The target is YlxQ, a putative ribosomal protein from Eubacteriales. The site is a patch of helical surface together with the adjoining loops.

Target sequence: MLLNRDAANLLGLMVRAGALVSGSQVLPAVRQKQAVLVLLASDSSQGTQKQVTDKCHYYQVECLMVEDSEALSTAIGKHNRKSVAILNAGFAKKLKEKLGVGEENGETK

Starting minibinder, 83 residues: SEEFLRELRKVQQRFNKYAKRFMGDPPVEFYEAFEEWIKRNRGREFRSPYDAYEAFLREMMKNPKFRKLAERLYRLFMEWRRQ

Modelled complex:
């Protein structure tokens, strides 16, 4: 999934609201059942992808692949971030709407 | 004052973490309203970031869209401040 401008803006709001963690904080948030949604960069290593997706599956946390780690890092004001955990269900729902999960963003029907 | 804005956002974030123990998360629109309030109030002076956030909540209590939510948050915020 491409990280469009609307999704990036929403991620920035999540950072300001304290509703998002990244880097080394992602997997603890999953294990502690604080994460509602994880975004995983498509350009992360196969080892990282397996680790994150397996942990999310085990703890029943939704995990979405996004393009790419540069776009993700820029959206949250960080560098070299391969994944983020969203801690707020309302933000997660709205983000999925902006990413077009199971929907198109008005370009086709 | 960029330092004041940073401290105001820290107050909001810490309070949201506290409030989450007692109630559900505010809607995304409430967080958007806070960002708009910050823009409108950049030139305004406050004695502390806590006073600024209280002023935000008081304004939201006057907004029919958020009145009930803001009233609940205000009660929790004043309790939290006393600690």
């Amino acid at each position: 999934m491409l990280l469009n401008r609307d999704a990036a803006n929403l991620l920035g709001l999540m950072v300001r609201a304290g509703a998002l963690v990244s880097g080394s904080q992602v997997l603890p948030a999953v294990r502690q059942k604080q994460a509602v949604l994880v975004l995983l960069a498509s350009d992360s290593s196969q080892g990282t992808q397996k680790q994150v997706t397996d942990k999310c599956h085990y703890y029943q946390v939704e995990c979405l692949m996004v393009e790419d780690s540069e776009a993700l890092s820029t959206a949250i004001g960080k560098h070299n971030r391969k994944s983020v955990a969203i801690l707020n269900a309302g933000f997660a729902k709205k983000l999925k709407e902006k990413l077009g999960v199971g929907e198109e963003n008005g370009e086709t029907k | 004052s960029e330092e004041f804005l940073r401290e105001l956002r820290k107050v909001q974030q810490r309070f949201n973490k506290y409030a989450k123990r007692f109630m559900g998360d505010p809607p995304v629109e409430f967080y958007e309203a806070f960002e708009e309030w910050i823009k409108r109030n950049r030139g305004r002076e406050f004695r502390s970031p806590y006073d600024a956030y209280e002023a935000f909540l008081r304004e939201m209590m006057k907004n029919p869209k958020f009145r009930k939510l803001a009233e609940r948050l205000y009660r929790l915020f004043m309790e939290w401040r006393r600690q």

On the target, the site takes in the helical residues L10, L13, V15, R16, A17, A89, G90, F91 and K94, plus the loop residues G18, L87 and N88. All structures and binding outcomes here are computed, not measured. Each mutant is made from, and compared with, the best design so far, which I call the baseline.

## Mutant 1: E29→P, Y31→E, E32→D

In the binder's second helix, E29 forms a salt bridge with target K94, Y31 lies against target L13, A17 and F91, and E32 grazes L13. With these swaps, the binder is predicted to grip the target far worse. No reliable bound arrangement emerges. A proline in a helix and a charge on a hydrophobic patch are both plausible causes, but their effects can't be separated.

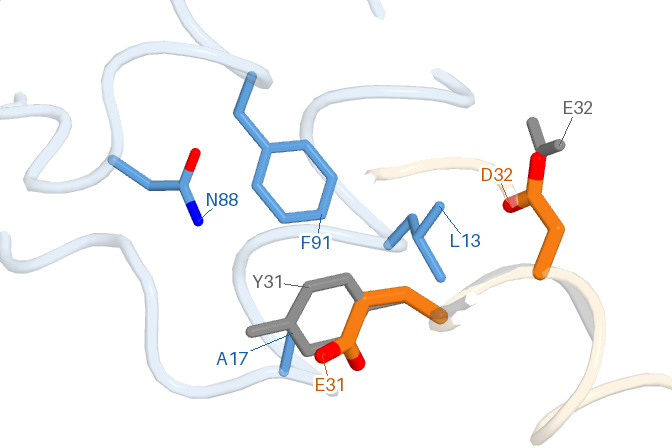
Y31→E and E32→D overlaid on the earlier pose near target L13, A17, N88 and F91, with old side chains gray, new ones orange and target residues blue. In every panel, a dashed line is a polar contact in that particular model; a bond that most other predictions lack is treated as absent in the text.

## Mutant 2: P26→L

Binder P26, in the loop between the first two helices, only brushes target N88. Engineered into the baseline, P26→L tightens predicted binding, so it is carried forward. The L26 backbone hydrogen-bonds to N88, while binder Q12 and D25 gain hydrogen bonds to the backbone of target R16 and A89, respectively. Proline is rigid and has no backbone NH, so the benefit probably comes from freeing the main chain.

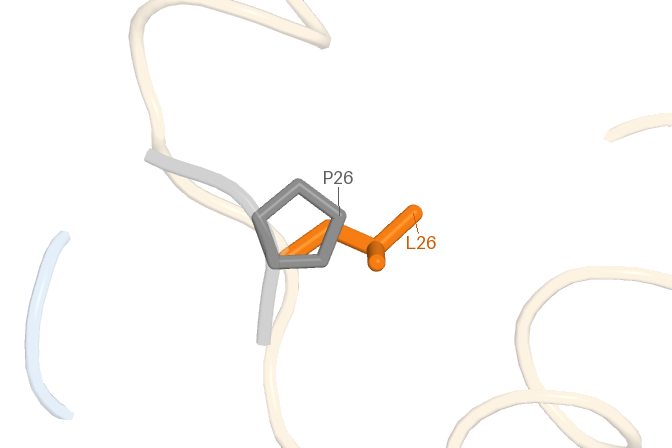
P26→L, with no target residue near enough to draw.

## Mutant 3: Q13→F

Q13, in the binder's first helix, hydrogen-bonds to the backbone of target V15 and R16 and rests against R16 and G18. Compared with the baseline, the binder carrying Q13→F shows a large loss of predicted affinity. It can no longer be placed with confidence. A rigid, nonpolar ring is probably a poor match for this stretch of polar backbone.

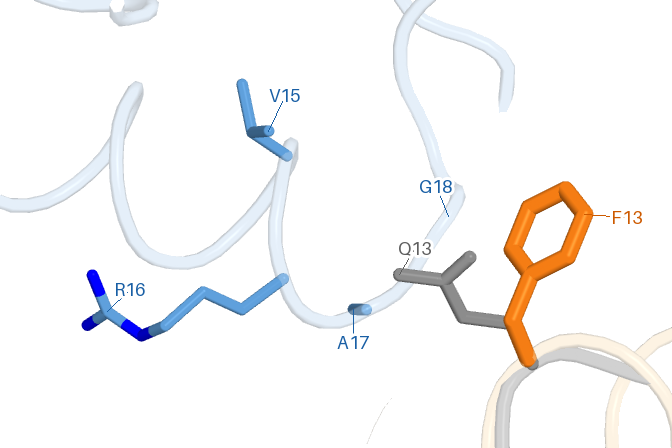
Q13→F overlaid on the earlier pose, beside target V15, R16, A17 and G18.

## Mutant 4: R9→K, K20→L, D25→F

In the binder's first helix, R9 leans on the like-charged target R16 and K20 hydrogen-bonds to the backbone of target L87. In its loop, D25 contacts target N88 and bonds to the A89 backbone. This combination badly impairs modelled binding.

K9 keeps the charge conflict, and L20 loses the L87 bond. F25 spreads over target G18, A19, L87 and N88, but binder Q12 and Q13 lose their bonds to target R16 and V15. The added nonpolar contact apparently can't replace the polar network, though no single swap can be blamed.

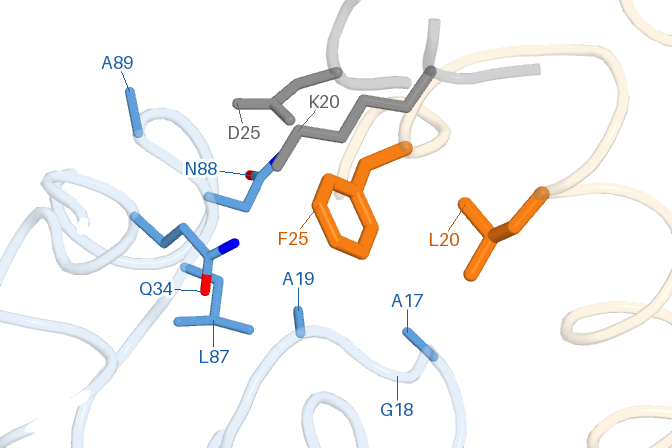
D25→F and K20→L, with target residues including A17, G18, A19, L87 and N88.

## Mutant 5: V28→P, Y31→R, E32→D

On the binder's second helix, V28 nestles against target G90, F91 and K94, Y31 covers target A17 and F91, and E32 skims target L13 and K94. If these swaps are introduced, binding is expected to weaken sharply. The mutant finds no convincing docking position. A distorted helix or a charge beside F91 could each account for that.

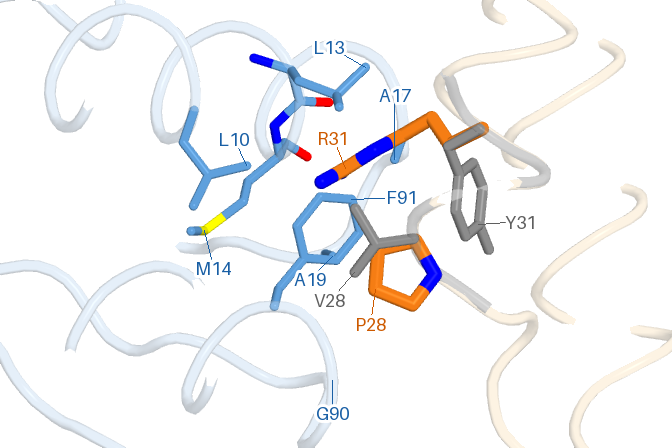
V28→P and Y31→R overlaid on the earlier pose, with target residues including L13, A17, G90 and F91.

## Mutant 6: K39→A

Binder K39, farther along the second helix, has no lasting contact with the target. If K39→A goes ahead, the baseline is predicted to be roughly matched, and the swap isn't kept. Alanine makes no steady contact either, which likely explains the indifference.

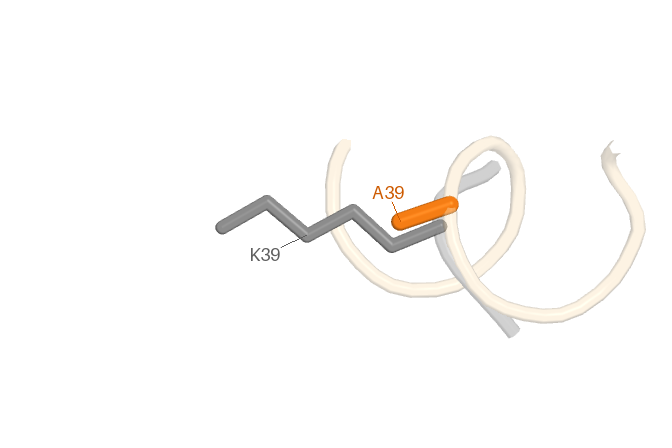
K39→A, with no target residue within drawing range.

## Mutant 7: M61→L

M61 sits in the binder's third helix and doesn't consistently touch the target. With M61→L, the modelled grip is about the same, so the baseline stands. Leucine also stays out of the interface, and the fold presumably accepts either hydrophobic residue.

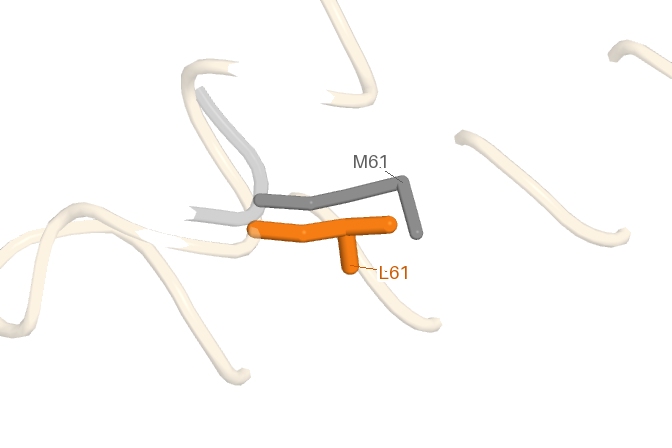
M61→L, with no target residue close enough to show.

## Mutant 8: R9→Y, K39→A, M61→L

Of these binder residues, only R9 engages the target, lying against the positively charged R16. Built into the baseline, the three swaps tighten predicted binding, and all are carried forward.

Y9 keeps the R16 contact without the repulsion, and binder N16 gains a hydrogen bond to the backbone of target A17. A39 and L61 remain off the interface. Since each of those is neutral alone, R9→Y is the likely contributor, and aromatic rings do generally pair well with arginine.

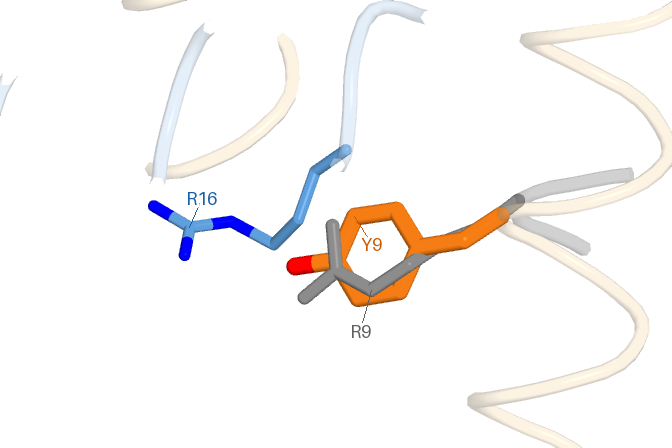
R9→Y next to target R16.

## Mutant 9: Q13→R

Binder Q13 still bonds to the backbone of target V15 and R16 and touches G18. Relative to the baseline, Q13→R gives essentially no change in computed affinity and isn't adopted. Arginine gives up those hydrogen bonds but lies along target R16, A17 and G18. The bonds therefore seem replaceable, and phenylalanine's trouble may be its rigid, nonpolar bulk.

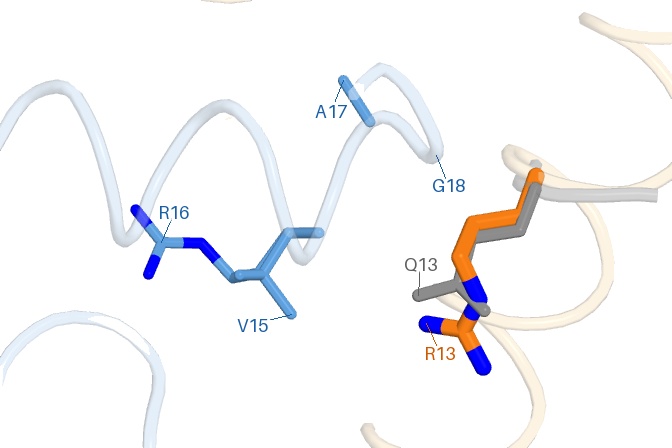
Q13→R beside target V15, R16, A17 and G18.

## Mutant 10: E35→G

E35, in the binder's second helix, presses against target L13 and R16 and forms a salt bridge with the latter. E35→G is worth a look, because it severely impairs predicted binding. The binder shifts to a different pose, with G35 only faintly contacting target A17, N88 and F91. The glutamate probably helps set the orientation, although glycine may also destabilize the helix.

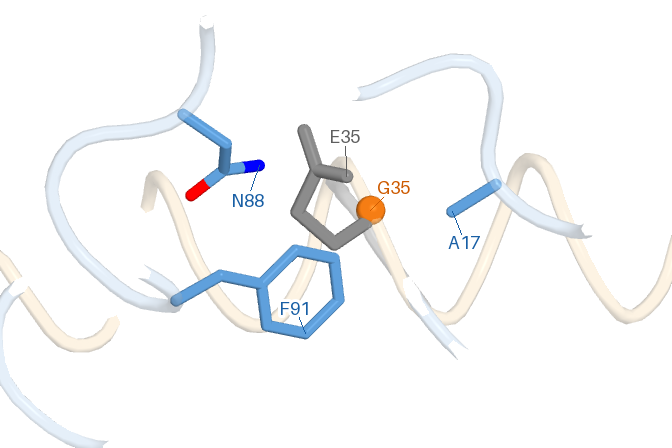
E35→G with the old binder overlaid on the new pose, near target A17, N88 and F91.

## Mutant 11: N16→Q

Binder N16, in the first helix, hydrogen-bonds to the backbone of target A17. If N16→Q is introduced, binding is expected to improve, and this becomes the baseline. Q16 bonds to the backbone of target G18 instead, while binder Q13 stops resting against target R16. The extra methylene plausibly lets the same amide reach a better-placed partner.

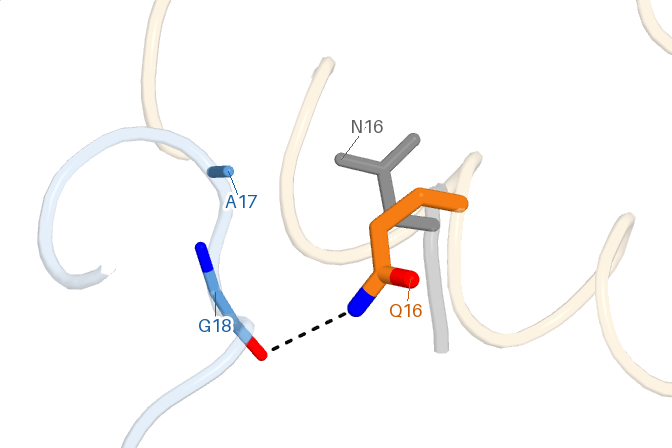
N16→Q beside target A17 and G18.

## Mutant 12: Y9→E, K20→R, E29→D

Binder Y9 lies on target R16, K20 bonds to the backbone of target L87, and E29 pairs with target K94. If these swaps go ahead, the baseline remains by far the better predicted binder.

E9 still touches R16, but R20 scarcely reaches L87 and D29 loses the salt bridge. Keeping a charge seems insufficient when length or shape changes, though losing the tyrosine may also contribute.

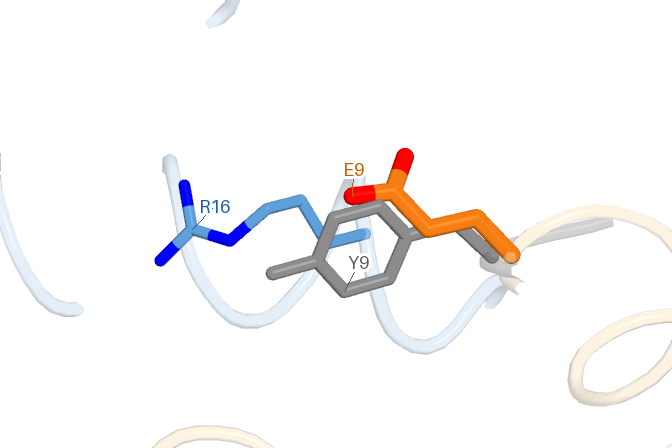
Y9→E next to target R16.

## Mutant 13: Y31→R

Binder Y31 covers target A17 and F91, and this time it is changed alone. With Y31→R, the binder is predicted to hold the target far worse. No dependable complex appears. The patch most likely needs a hydrophobic partner and rejects charge, which also fits mutants 1 and 5.

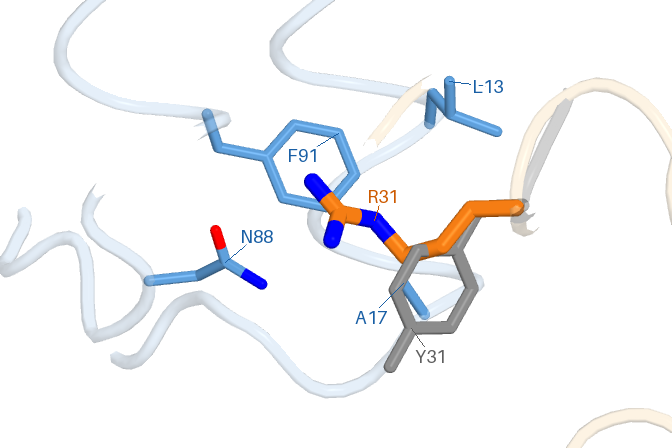
Y31→R overlaid on the earlier pose, near target L13, A17, N88 and F91.

## Mutant 14: D25→S

In the binder's loop, D25 sits against target N88 and bonds to the A89 backbone. Engineered into the baseline, D25→S greatly loosens modelled binding. Serine merely grazes N88, binder Q16 and K20 lose their bonds to the target backbone, and binder E35 loses its packing against target R16. Such widespread losses suggest that aspartate holds the neighbouring contacts in register.

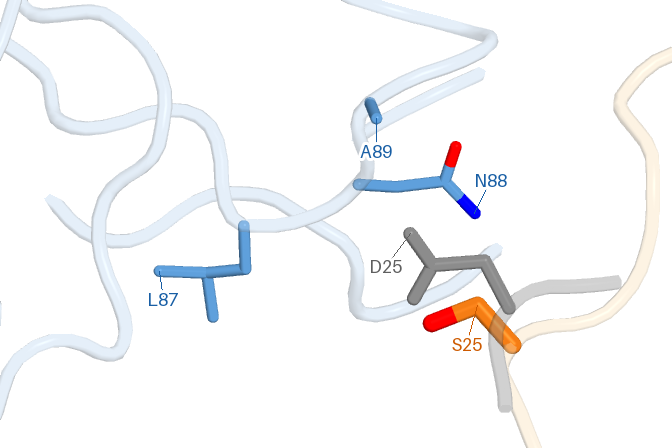
D25→S beside target L87, N88 and A89.

## Mutant 15: Q13→R, V28→L, F66→L

Binder Q13 bonds to target V15 and R16, and V28 fits against target G90, F91 and K94. F66, in a binder loop, has no stable target contact. Compared with the baseline, this mutant shows a large loss of predicted affinity.

R13 lies along target A17 and G18, L28 loses G90, and L66 stays off the interface. Binder Q16 shifts its bond from G18 to A17, and K20 lets go of target L87. Q13→R is neutral on an earlier baseline, so crowding at position 28 or altered folding around 66 is suspect, but neither is isolated.

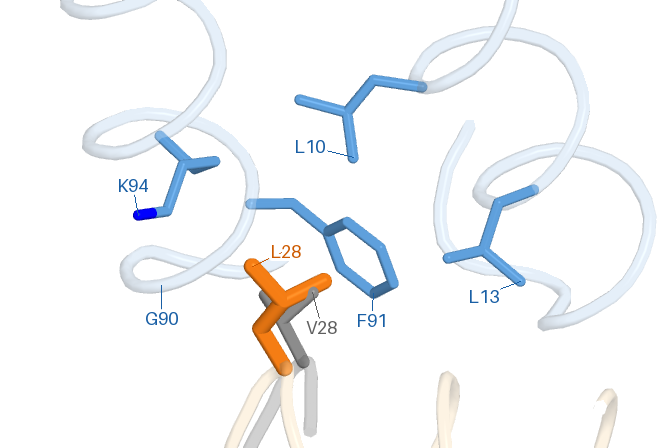
V28→L among target L10, L13, G90, F91 and K94.

## Mutant 16: Y9→W

Binder Y9 rests against target R16. Swapping it for tryptophan strongly impairs computed binding. W9 touches more of the target, namely L13, R16 and A17, yet binder Q12, Q16 and K20 all lose their hydrogen bonds to the target backbone. The larger ring probably nudges the first helix out of alignment.

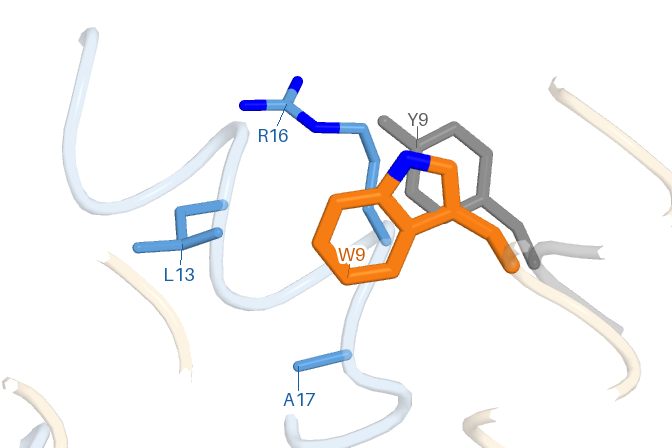
Y9→W beside target L13, R16 and A17.

## The final design and what the target wants

The best design is mutant 11, which carries R9→Y, N16→Q, P26→L, K39→A and M61→L. It is predicted to bind far better than the starting design, with a confidently modelled interface.

Final sequence: SEEFLRELYKVQQRFQKYAKRFMGDLPVEFYEAFEEWIARNRGREFRSPYDAYEAFLREMLKNPKFRKLAERLYRLFMEWRRQ

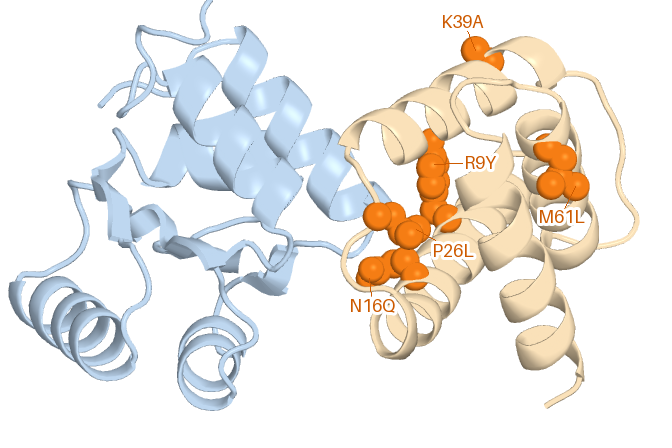
The whole final complex, with the target pale blue, the binder pale orange and side chains that differ from the start as orange spheres.

The predictions favor a first helix whose long polar side chains reach the target's backbone: binder Q12 to R16, Q13 to V15 and R16, Q16 to G18, and K20 to L87. At binder position 9, facing target R16, they prefer tyrosine to arginine or tryptophan. In the binder's loop, they favor aspartate at 25 and a residue such as leucine at 26, whose backbone can bond to target N88.

On the second helix, they favor compact V28 and aromatic Y31 around target F91, flanked by glutamates at 29 and 35 that pair with target K94 and R16. The swaps at binder positions 39 and 61 appear to matter little.

The predictions argue against a charge at binder position 31, phenylalanine at 13, and trimming the side chains at 25 or 35. They also disfavor extra bulk that gains surface contact at the cost of hydrogen bonds to the target's backbone.